# Fitting a nanobody to a GIY-YIG domain-containing protein

The site on this GIY-YIG domain-containing protein poses a mixed chemical problem. Greasy side chains from a sheet and a helix lie among glutamine, histidine and arginine, so a binder must cover the former without leaving the latter short of polar partners.

Target: MPEKENGIVVYMLQCIDGTLYTGWTNHLEKRLAAHNAGRGAKYTRSRRPVHLVYQEAQPDRSAALRREAEIKRLTRLQKLALIHGRPLD

Starting nanobody: QVQLQESGGGLVQAGGSLRLSCAASGTIVSDYPMGWYRQAPGKQREWVAGILFGDTTDYADFVKGRFTISRDNAKNTVFLQMNSLKPEDTAVYYCNRGLGGGNPGDVPWGKGTQVTVSS

Predicted starting complex, target first:
């Protein structure tokens, strides 16, 4: 059996109010569960349930932090472009 | 595997209308963000419209209320209603599913459907 895979990702959640939350993690399933249990971030705690709408693999923590910061600075329109299948070649 | 097939394109006069369809297999369109893109010759692919959870829709500024995205979950199909078409809308139109299966590049682009708007 393959070992449990722990990948570093940058992700976005759609909150109940329609707003988008950006984060990074090395345990996406666990992190999503924590958000919906109210143990995630202050922003998402009051805006549950949240739904995963974007994820992007990163090679390491430093890359994930840089990418997270880049995505946080995007406009809503630009974030939607990422969510809706921007080419990844 | 996930396959997306665009249809409904064609040649239309300026001011006319077209309805594009995106039939999906290997995925369920209601479980993911879905979107429409377009690519004109010599230009980069650009996002046109998207639909999220709770049928939340969003549009690029150049749409200006002329296009409407929707989906029919029973048919596993996403639509783009395009009205008041202009020559600058000429492009190949693509749909795409968000959340590429947890890895970049897991959801391939479809072949697209050509829309040509003449004056």
């Amino acid at each position: 059996m393959p070992e449990k895979e722990n990948g570093i990702v940058v992700y976005m959640l759609q909150c109940i109010d329609g707003t988008l939350y950006t984060g990074w993690t090395n345990h996406l399933e666990k992190r999503l569960a924590a958000h919906n249990a109210g143990r995630g971030a202050k922003y998402t705690r009051s805006r549950r349930p949240v739904h995963l709408v974007y994820q992007e693999a990163q090679p390491d923590r430093s890359a994930a932090l840089r990418r997270e910061a880049e995505i946080k600075r995007l406009t809503r329109l630009q974030k939607l472009a990422l969510i809706h299948g921007r080419p990844l070649d | 595997q996930v396959q997306l097939q665009e249809s409904g394109g064609g040649l239309v006069q300026a001011g006319g209308s077209l309805r594009l369809s995106c039939a999906a297999s290997g995925t369920i369109v209601s479980d993911y963000p879905m979107g429409w893109y377009r690519q004109a010759p010599g230009k980069q692919r650009e996002w046109v419209a998207g639909i999220l959870f709770g049928d939340t829709t969003d549009y690029a500024d150049f749409v200006k209320g002329r296009f409407t995205i929707s989906r029919d979950n029973a048919k596993n199909t996403v639509f783009l209603q395009m009205n008041s078409l202009k020559p600058e809308d000429t492009a190949v139109y693509y749909c795409n599913r968000g959340l590429g299966g947890g890895n970049p590049g897991d959801v391939p682009w479809g072949k697209g459907t050509q829309v040509t708007v003449s004056s």

All structures and binding outcomes here are computed, and none is measured. Numbering runs sequentially along each chain, without an antibody scheme. Substitutions are always in the nanobody, and each mutant is made from and compared with the parent sequence, the best design so far.

## CDR1 and its neighbors

Problem. A mutant has valine in place of Pro33, serine in place of Phe53, glutamine in place of Thr56 and methionine in place of Gly98. Pro33 rests on target Val53 and Ile83; Phe53 lies against target Gln14, His51 and Val53. The other two make glancing contact. Is predicted binding improved or worsened?

Solution. Greatly worsened, with no reliable docking. Removing two rings from the hydrophobic patch may be responsible, though no substitution is isolated.

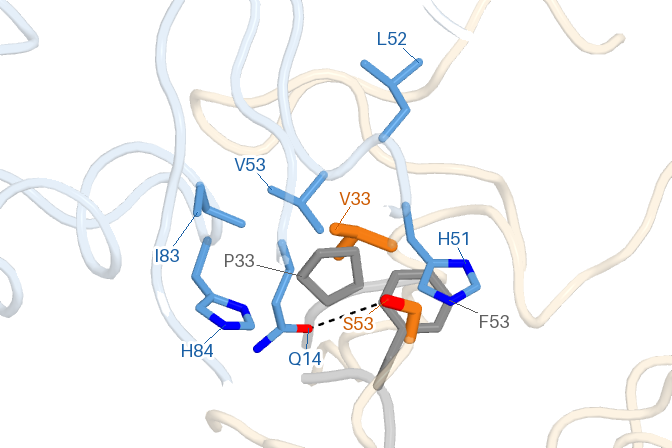
Serine at 53 and valine at 33 near target Gln14, His51, Val53 and Ile83, with old side chains gray, new ones orange and target residues blue. These views use one predicted model apiece and draw its polar contacts as dashes; the text counts only contacts that most of the models share.

Problem. Met34 only grazes target His84. Would leucine in its place hurt binding?

Solution. Yes, it is predicted to hurt. The light contact remains, but the nanobody shifts. Position 34 usually faces the nanobody's core, where a branched side chain might disturb CDR1.

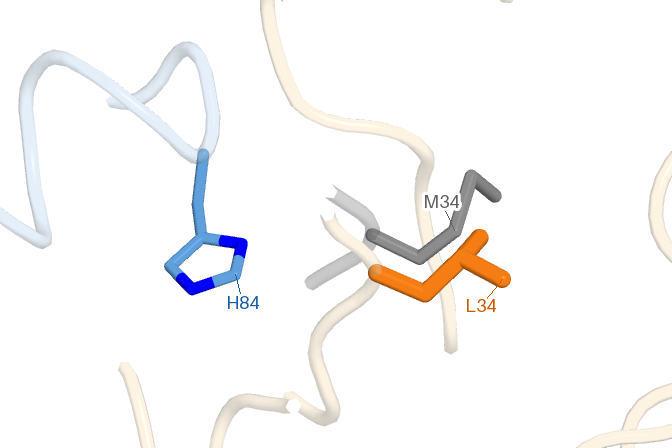
Leucine in place of Met34, with target His84.

Problem. Gly35 and Gly50 brush target His84, and Gly102 brushes target Gln55. With lysine, aspartate and leucine in their respective places, would binding suffer?

Solution. Yes, severely by prediction, and no dependable complex forms. The glycines at 35 and 50 may leave room for the target's helix that charged side chains would crowd.

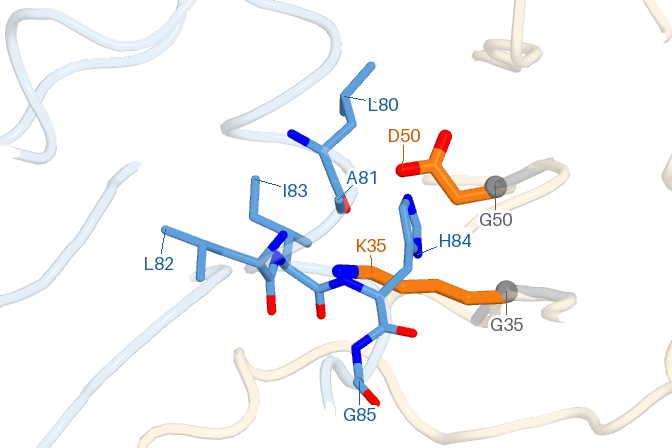
Lysine at 35 and aspartate at 50, laid onto the parent's pose, near target Ile83, His84 and Gly85.

## The strand edge and the loops around it

Problem. Take glycine in place of Leu99, isoleucine in place of Gly100, arginine in place of Gly102 and glycine in place of Pro104. Leu99 packs against target Leu52, Val53 and Tyr54, Gly102 skims target Gln55, and the others lack lasting contacts. Is affinity gained?

Solution. Yes, predicted affinity improves, and this becomes the parent sequence. The nanobody repositions, Gly99 forms backbone-to-backbone hydrogen bonds with target Gln55 and Ile83, and Gly101 adds one with Gln55. Arg102 salt-bridges target Glu56, despite like-charged Arg67 nearby. Ile100 and Gly104 touch only lightly. Backbone pairing plausibly outweighs the lost leucine packing, but the four substitutions share the credit.

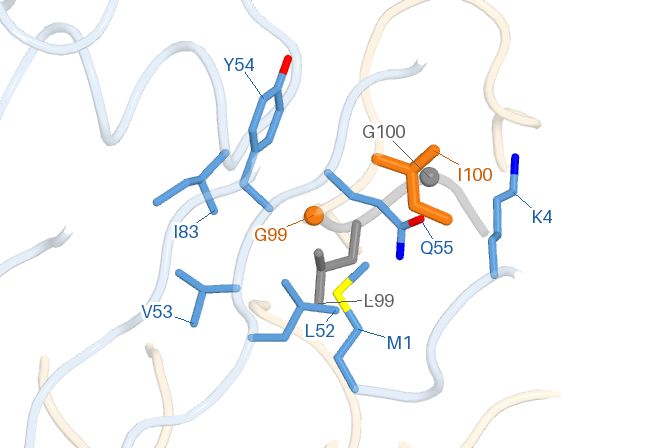
Glycine at 99 and isoleucine at 100, with target Val53, Tyr54, Gln55 and Ile83.

Problem. Consider leucine in place of Phe53, valine in place of Thr56, lysine in place of Gly101 and glutamine in place of Arg102. Phe53 covers target His51 and Val53; the others bond to target Gln14, Gln55 and Glu56, respectively. Tighter, looser or the same?

Solution. Looser, as modelled. Leu53 keeps the ring's partners, and Lys101 retains the backbone bond while taking over the Glu56 salt bridge. Val56 cannot hydrogen-bond through its side chain, one possible cost.

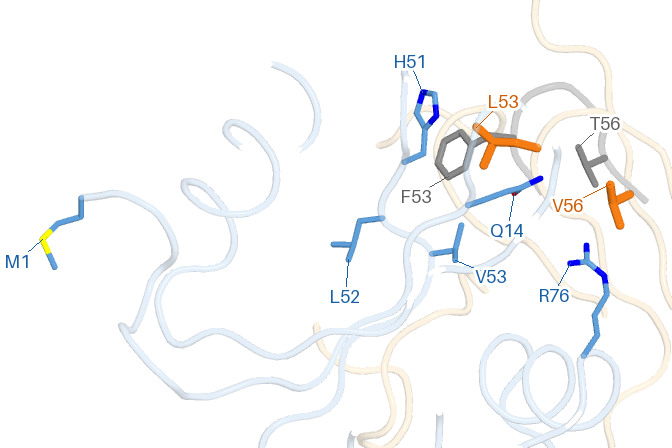
Leucine at 53 and valine at 56, with target Gln14, His51, Val53 and Arg76.

Problem. Tyr32 lies against target Met1 and Pro2. Is a mutant with aspartate in its place predicted to bind more strongly?

Solution. No, more weakly. Asp32 finds no stable partner, and Phe53 loses its packing on target Val53. A short, charged side chain probably cannot replace a ring against these nonpolar residues.

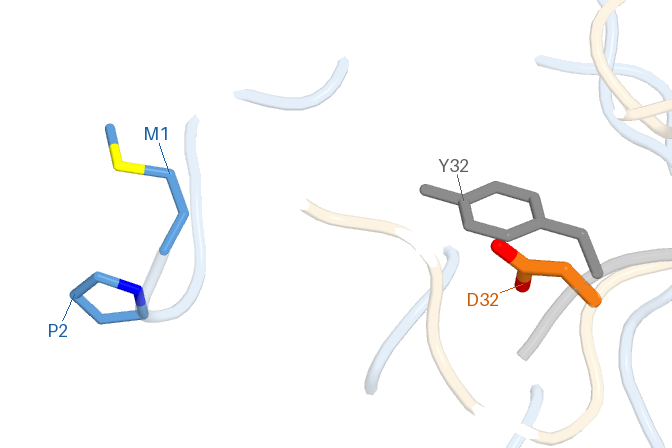
Aspartate in place of Tyr32, with target Met1 and Pro2.

Problem. A mutant has proline in place of Gly99, glycine in place of both Ile100 and Arg102, and leucine in place of Asn103. Gly99 pairs with the target's backbone, Arg102 with target Glu56, and the others touch lightly. Improvement or regression?

Solution. A large predicted regression. The nanobody shifts, Pro99 lands on target His84 and Gly85, and the salt bridge and the backbone bonds from 99 and 101 vanish. Proline lacks a backbone NH, which may help undo the pairing.

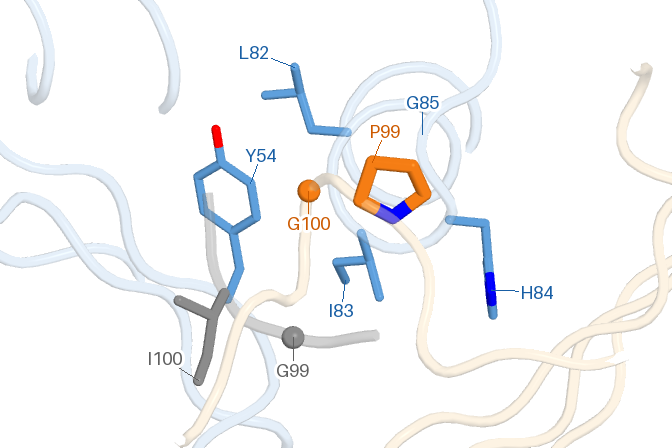
Proline at 99 and glycine at 100 near target Ile83, His84 and Gly85, with the parent laid onto the new pose.

## Between the sheet and the helix

Problem. Leu52 contacts target Gln14, Phe53 covers target His51 and Val53, and Tyr59 has no regular partner. Would tyrosine in place of both Leu52 and Phe53, with phenylalanine in place of Tyr59, hurt binding?

Solution. Yes, it is expected to hurt badly. Tyr52 reaches target Leu80 and hydrogen-bonds to His84, yet Tyr53 loses Val53. The larger side chains may fit poorly together, although the contacts hardly explain so large a drop.

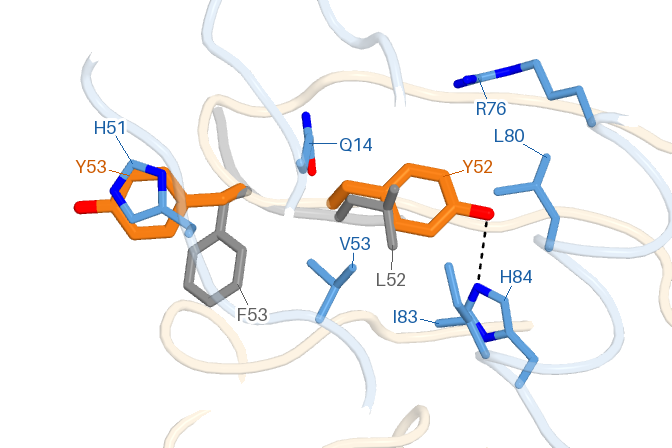
Tyrosines at 52 and 53, with target Gln14, His51, Val53, Leu80 and His84.

Problem. Thr56 hydrogen-bonds to target Gln14. With asparagine in its place, would binding suffer?

Solution. No, predicted binding improves, and the parent sequence now carries Asn56. It packs against Gln14 and hydrogen-bonds to target Arg76. Its amide probably reaches far enough to engage both strand and helix.

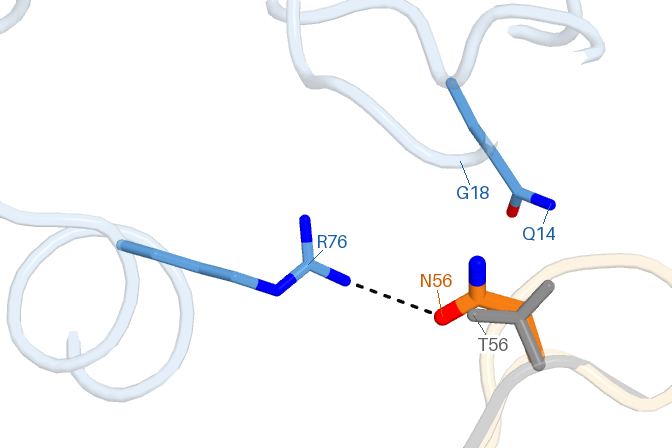
Asparagine in place of Thr56, with target Gln14, Gly18 and Arg76.

Problem. Gly98 makes faint contact with target Ile83. Is serine in its place a gain-of-affinity substitution?

Solution. No, it reduces predicted affinity. Ser98 adds only a brush with target His84, while Asn56 and Asp58 release target Arg76 and Asp31 loses its backbone bond to target Met1. Even a small side chain here may nudge the nanobody out of alignment.

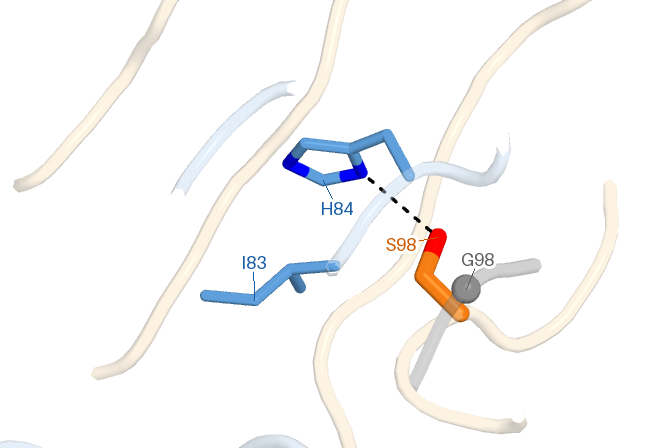
Serine in place of Gly98, with target Ile83 and His84.

Problem. In this parent sequence, Met34 still just grazes target His84. What is the verdict on leucine in its place: tighter, looser or the same?

Solution. Much looser, by prediction. The local contact is unchanged, but the bonds from Asp31 to target Met1 and from Asp58 to target Arg76 disappear, again suggesting an indirect effect through the fold.

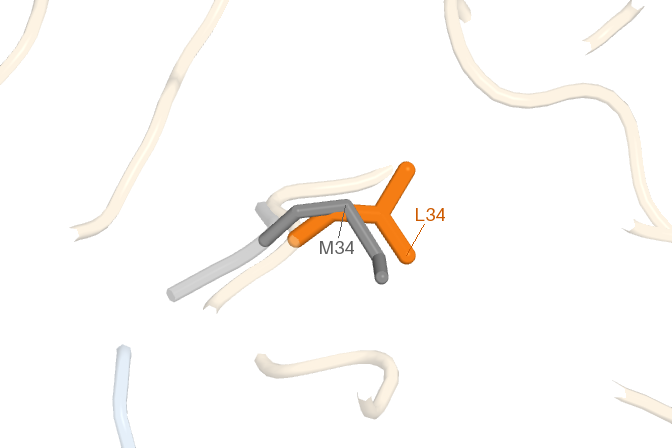
Leucine in place of Met34, with no target residue close enough to draw.

Problem. Combine leucine in place of Met34, tyrosine in place of Leu52, serine in place of Phe53 and tryptophan in place of Ile100. The old residues meet target His84 (faintly); Gln14 and Leu80; Gln14 and His51; and Met1, Lys4 and Gln55, respectively. Is stronger binding predicted?

Solution. No, it appears far weaker, with no trustworthy placement. Leu34 is unfavorable alone, and Tyr52 and Ser53 both occur in other weakened mutants, so several causes are plausible.

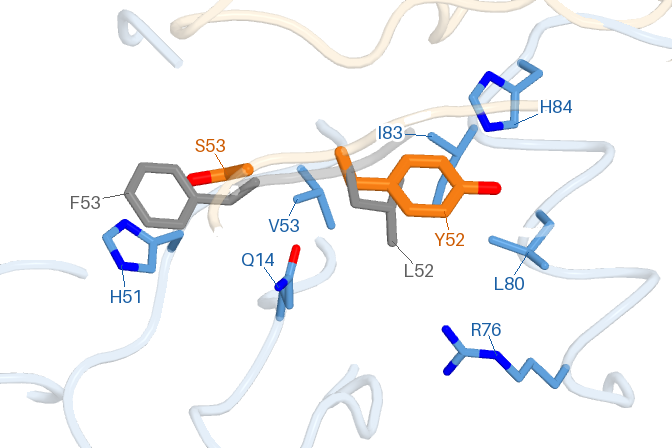
Tyrosine at 52 and serine at 53, laid onto the parent's pose, near target Gln14, His51, Val53 and Leu80.

Problem. Take serine in place of Tyr32, arginine in place of Gly35, leucine in place of Ile51 and asparagine in place of Asp58. Tyr32 covers target Met1 and Pro2, Gly35 and Ile51 skim target His84, and Asp58 salt-bridges target Arg76 beside Leu80. Does binding advance or regress?

Solution. It regresses sharply in the model. Arg35 bonds to the backbone of His84, but Ser32 loses its partners and neutral Asn58 keeps only Leu80. The lost packing and charge pairing probably outweigh the gain.

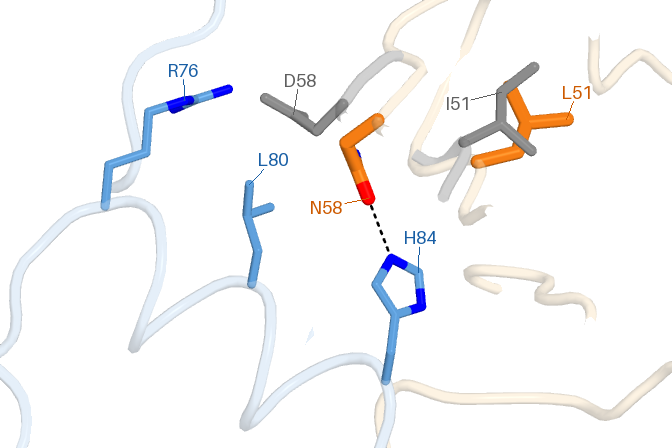
Asparagine at 58 and leucine at 51, with target Arg76, Leu80 and His84.

Problem. Leu52 sits against target Gln14 and Leu80. Would isoleucine in its place hurt?

Solution. Yes, binding is predicted to weaken. Ile52 misses Leu80, Pro33 leaves target Val53, and both bonds to target Arg76 go. Branching nearer the backbone apparently gives the wrong shape despite equal size.

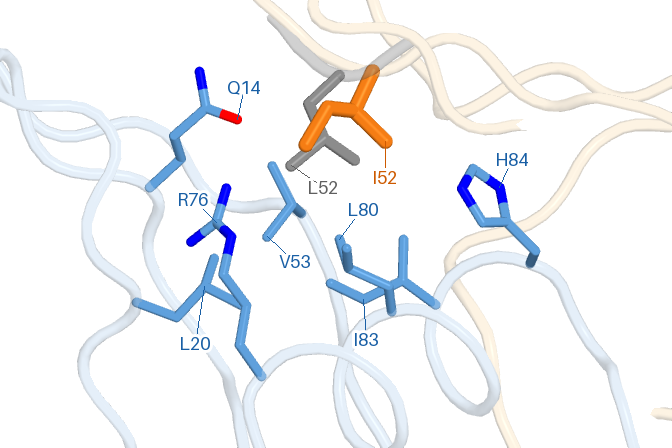
Isoleucine in place of Leu52, with target Gln14, Val53, Arg76 and Leu80.

## The CDR3 backbone and the CDR2 rim

Problem. Gly101 pairs with the backbone of target Gln55. With phenylalanine in its place, would binding suffer?

Solution. Yes, heavily by prediction. Phe101 holds no contact, and the nanobody shifts, bringing Ile100 onto target Leu52 and Val53. Since lysine at 101 preserves the backbone bond in another mutant, the bulky ring may be the obstacle.

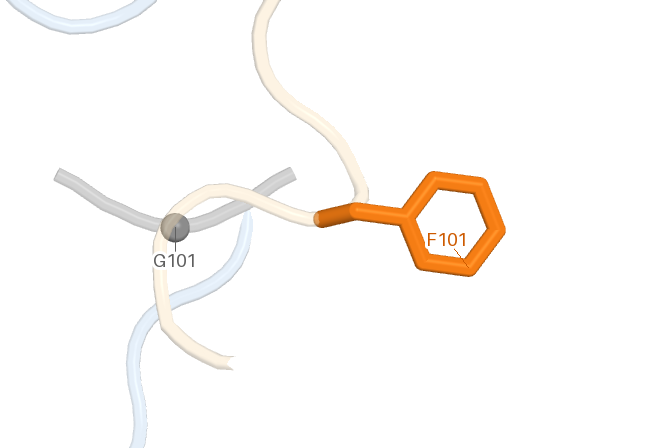
Phenylalanine in place of Gly101, with the parent laid onto the new pose and no target residue close enough to draw.

Problem. A mutant has leucine in place of Gly54, aspartate in place of Asn56 and histidine in place of Asp58. Gly54 has no lasting partner, Asn56 meets target Gln14 and Arg76, and Asp58 meets target Arg76 and Leu80. Is affinity gained?

Solution. Yes, predicted affinity rises, and all three are kept. Leu54 packs against target Ile16. Asp56 hydrogen-bonds to Gln14 and takes over the Arg76 salt bridge, while His58 rests on Leu80 and target His84, hydrogen-bonding to the latter. Moving the negative charge seems to free position 58 for a ring, though individual contributions are unresolved.

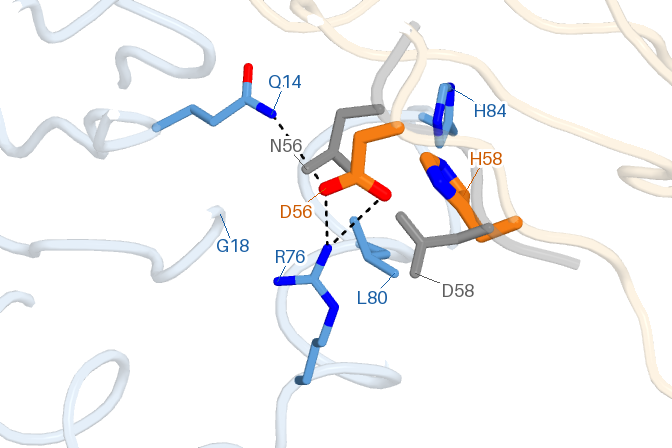
Aspartate at 56 and histidine at 58, with target Gln14, Arg76, Leu80 and His84.

## What this target wants

That mutant is the best overall, with a confidently modelled interface and far better predicted binding than the start. It carries Leu54, Asp56, His58, Gly99, Ile100, Arg102 and Gly104.

Final nanobody: QVQLQESGGGLVQAGGSLRLSCAASGTIVSDYPMGWYRQAPGKQREWVAGILFLDDTHYADFVKGRFTISRDNAKNTVFLQMNSLKPEDTAVYYCNRGGIGRNGGDVPWGKGTQVTVSS

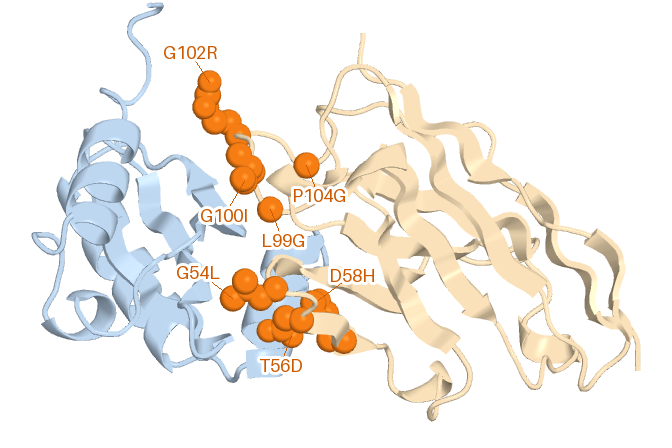
The final complex, target pale blue and nanobody pale orange, with side chains that differ from the start as orange spheres.

The predictions favor nonpolar cover from nanobody Pro33, Leu52, Phe53 and Leu54 over target Val53, Leu80, Ile83, His51 and Ile16. They favor a short hydrogen-bond acceptor at 56 for target Gln14 and Arg76, with a nearby negative charge for that arginine. Target His84 is held by nanobody Tyr37, Trp47 and His58. In CDR3, glycine at 99 suits backbone pairing with target Gln55 and Ile83, with Ile100 packed alongside.

The predictions disfavor leucine at nanobody position 34, isoleucine at 52, aspartate at 32, serine at 98 and phenylalanine at 101. On weaker evidence from combined substitutions, they also discourage charged side chains at 35 and 50, serine at 53 and proline at 99.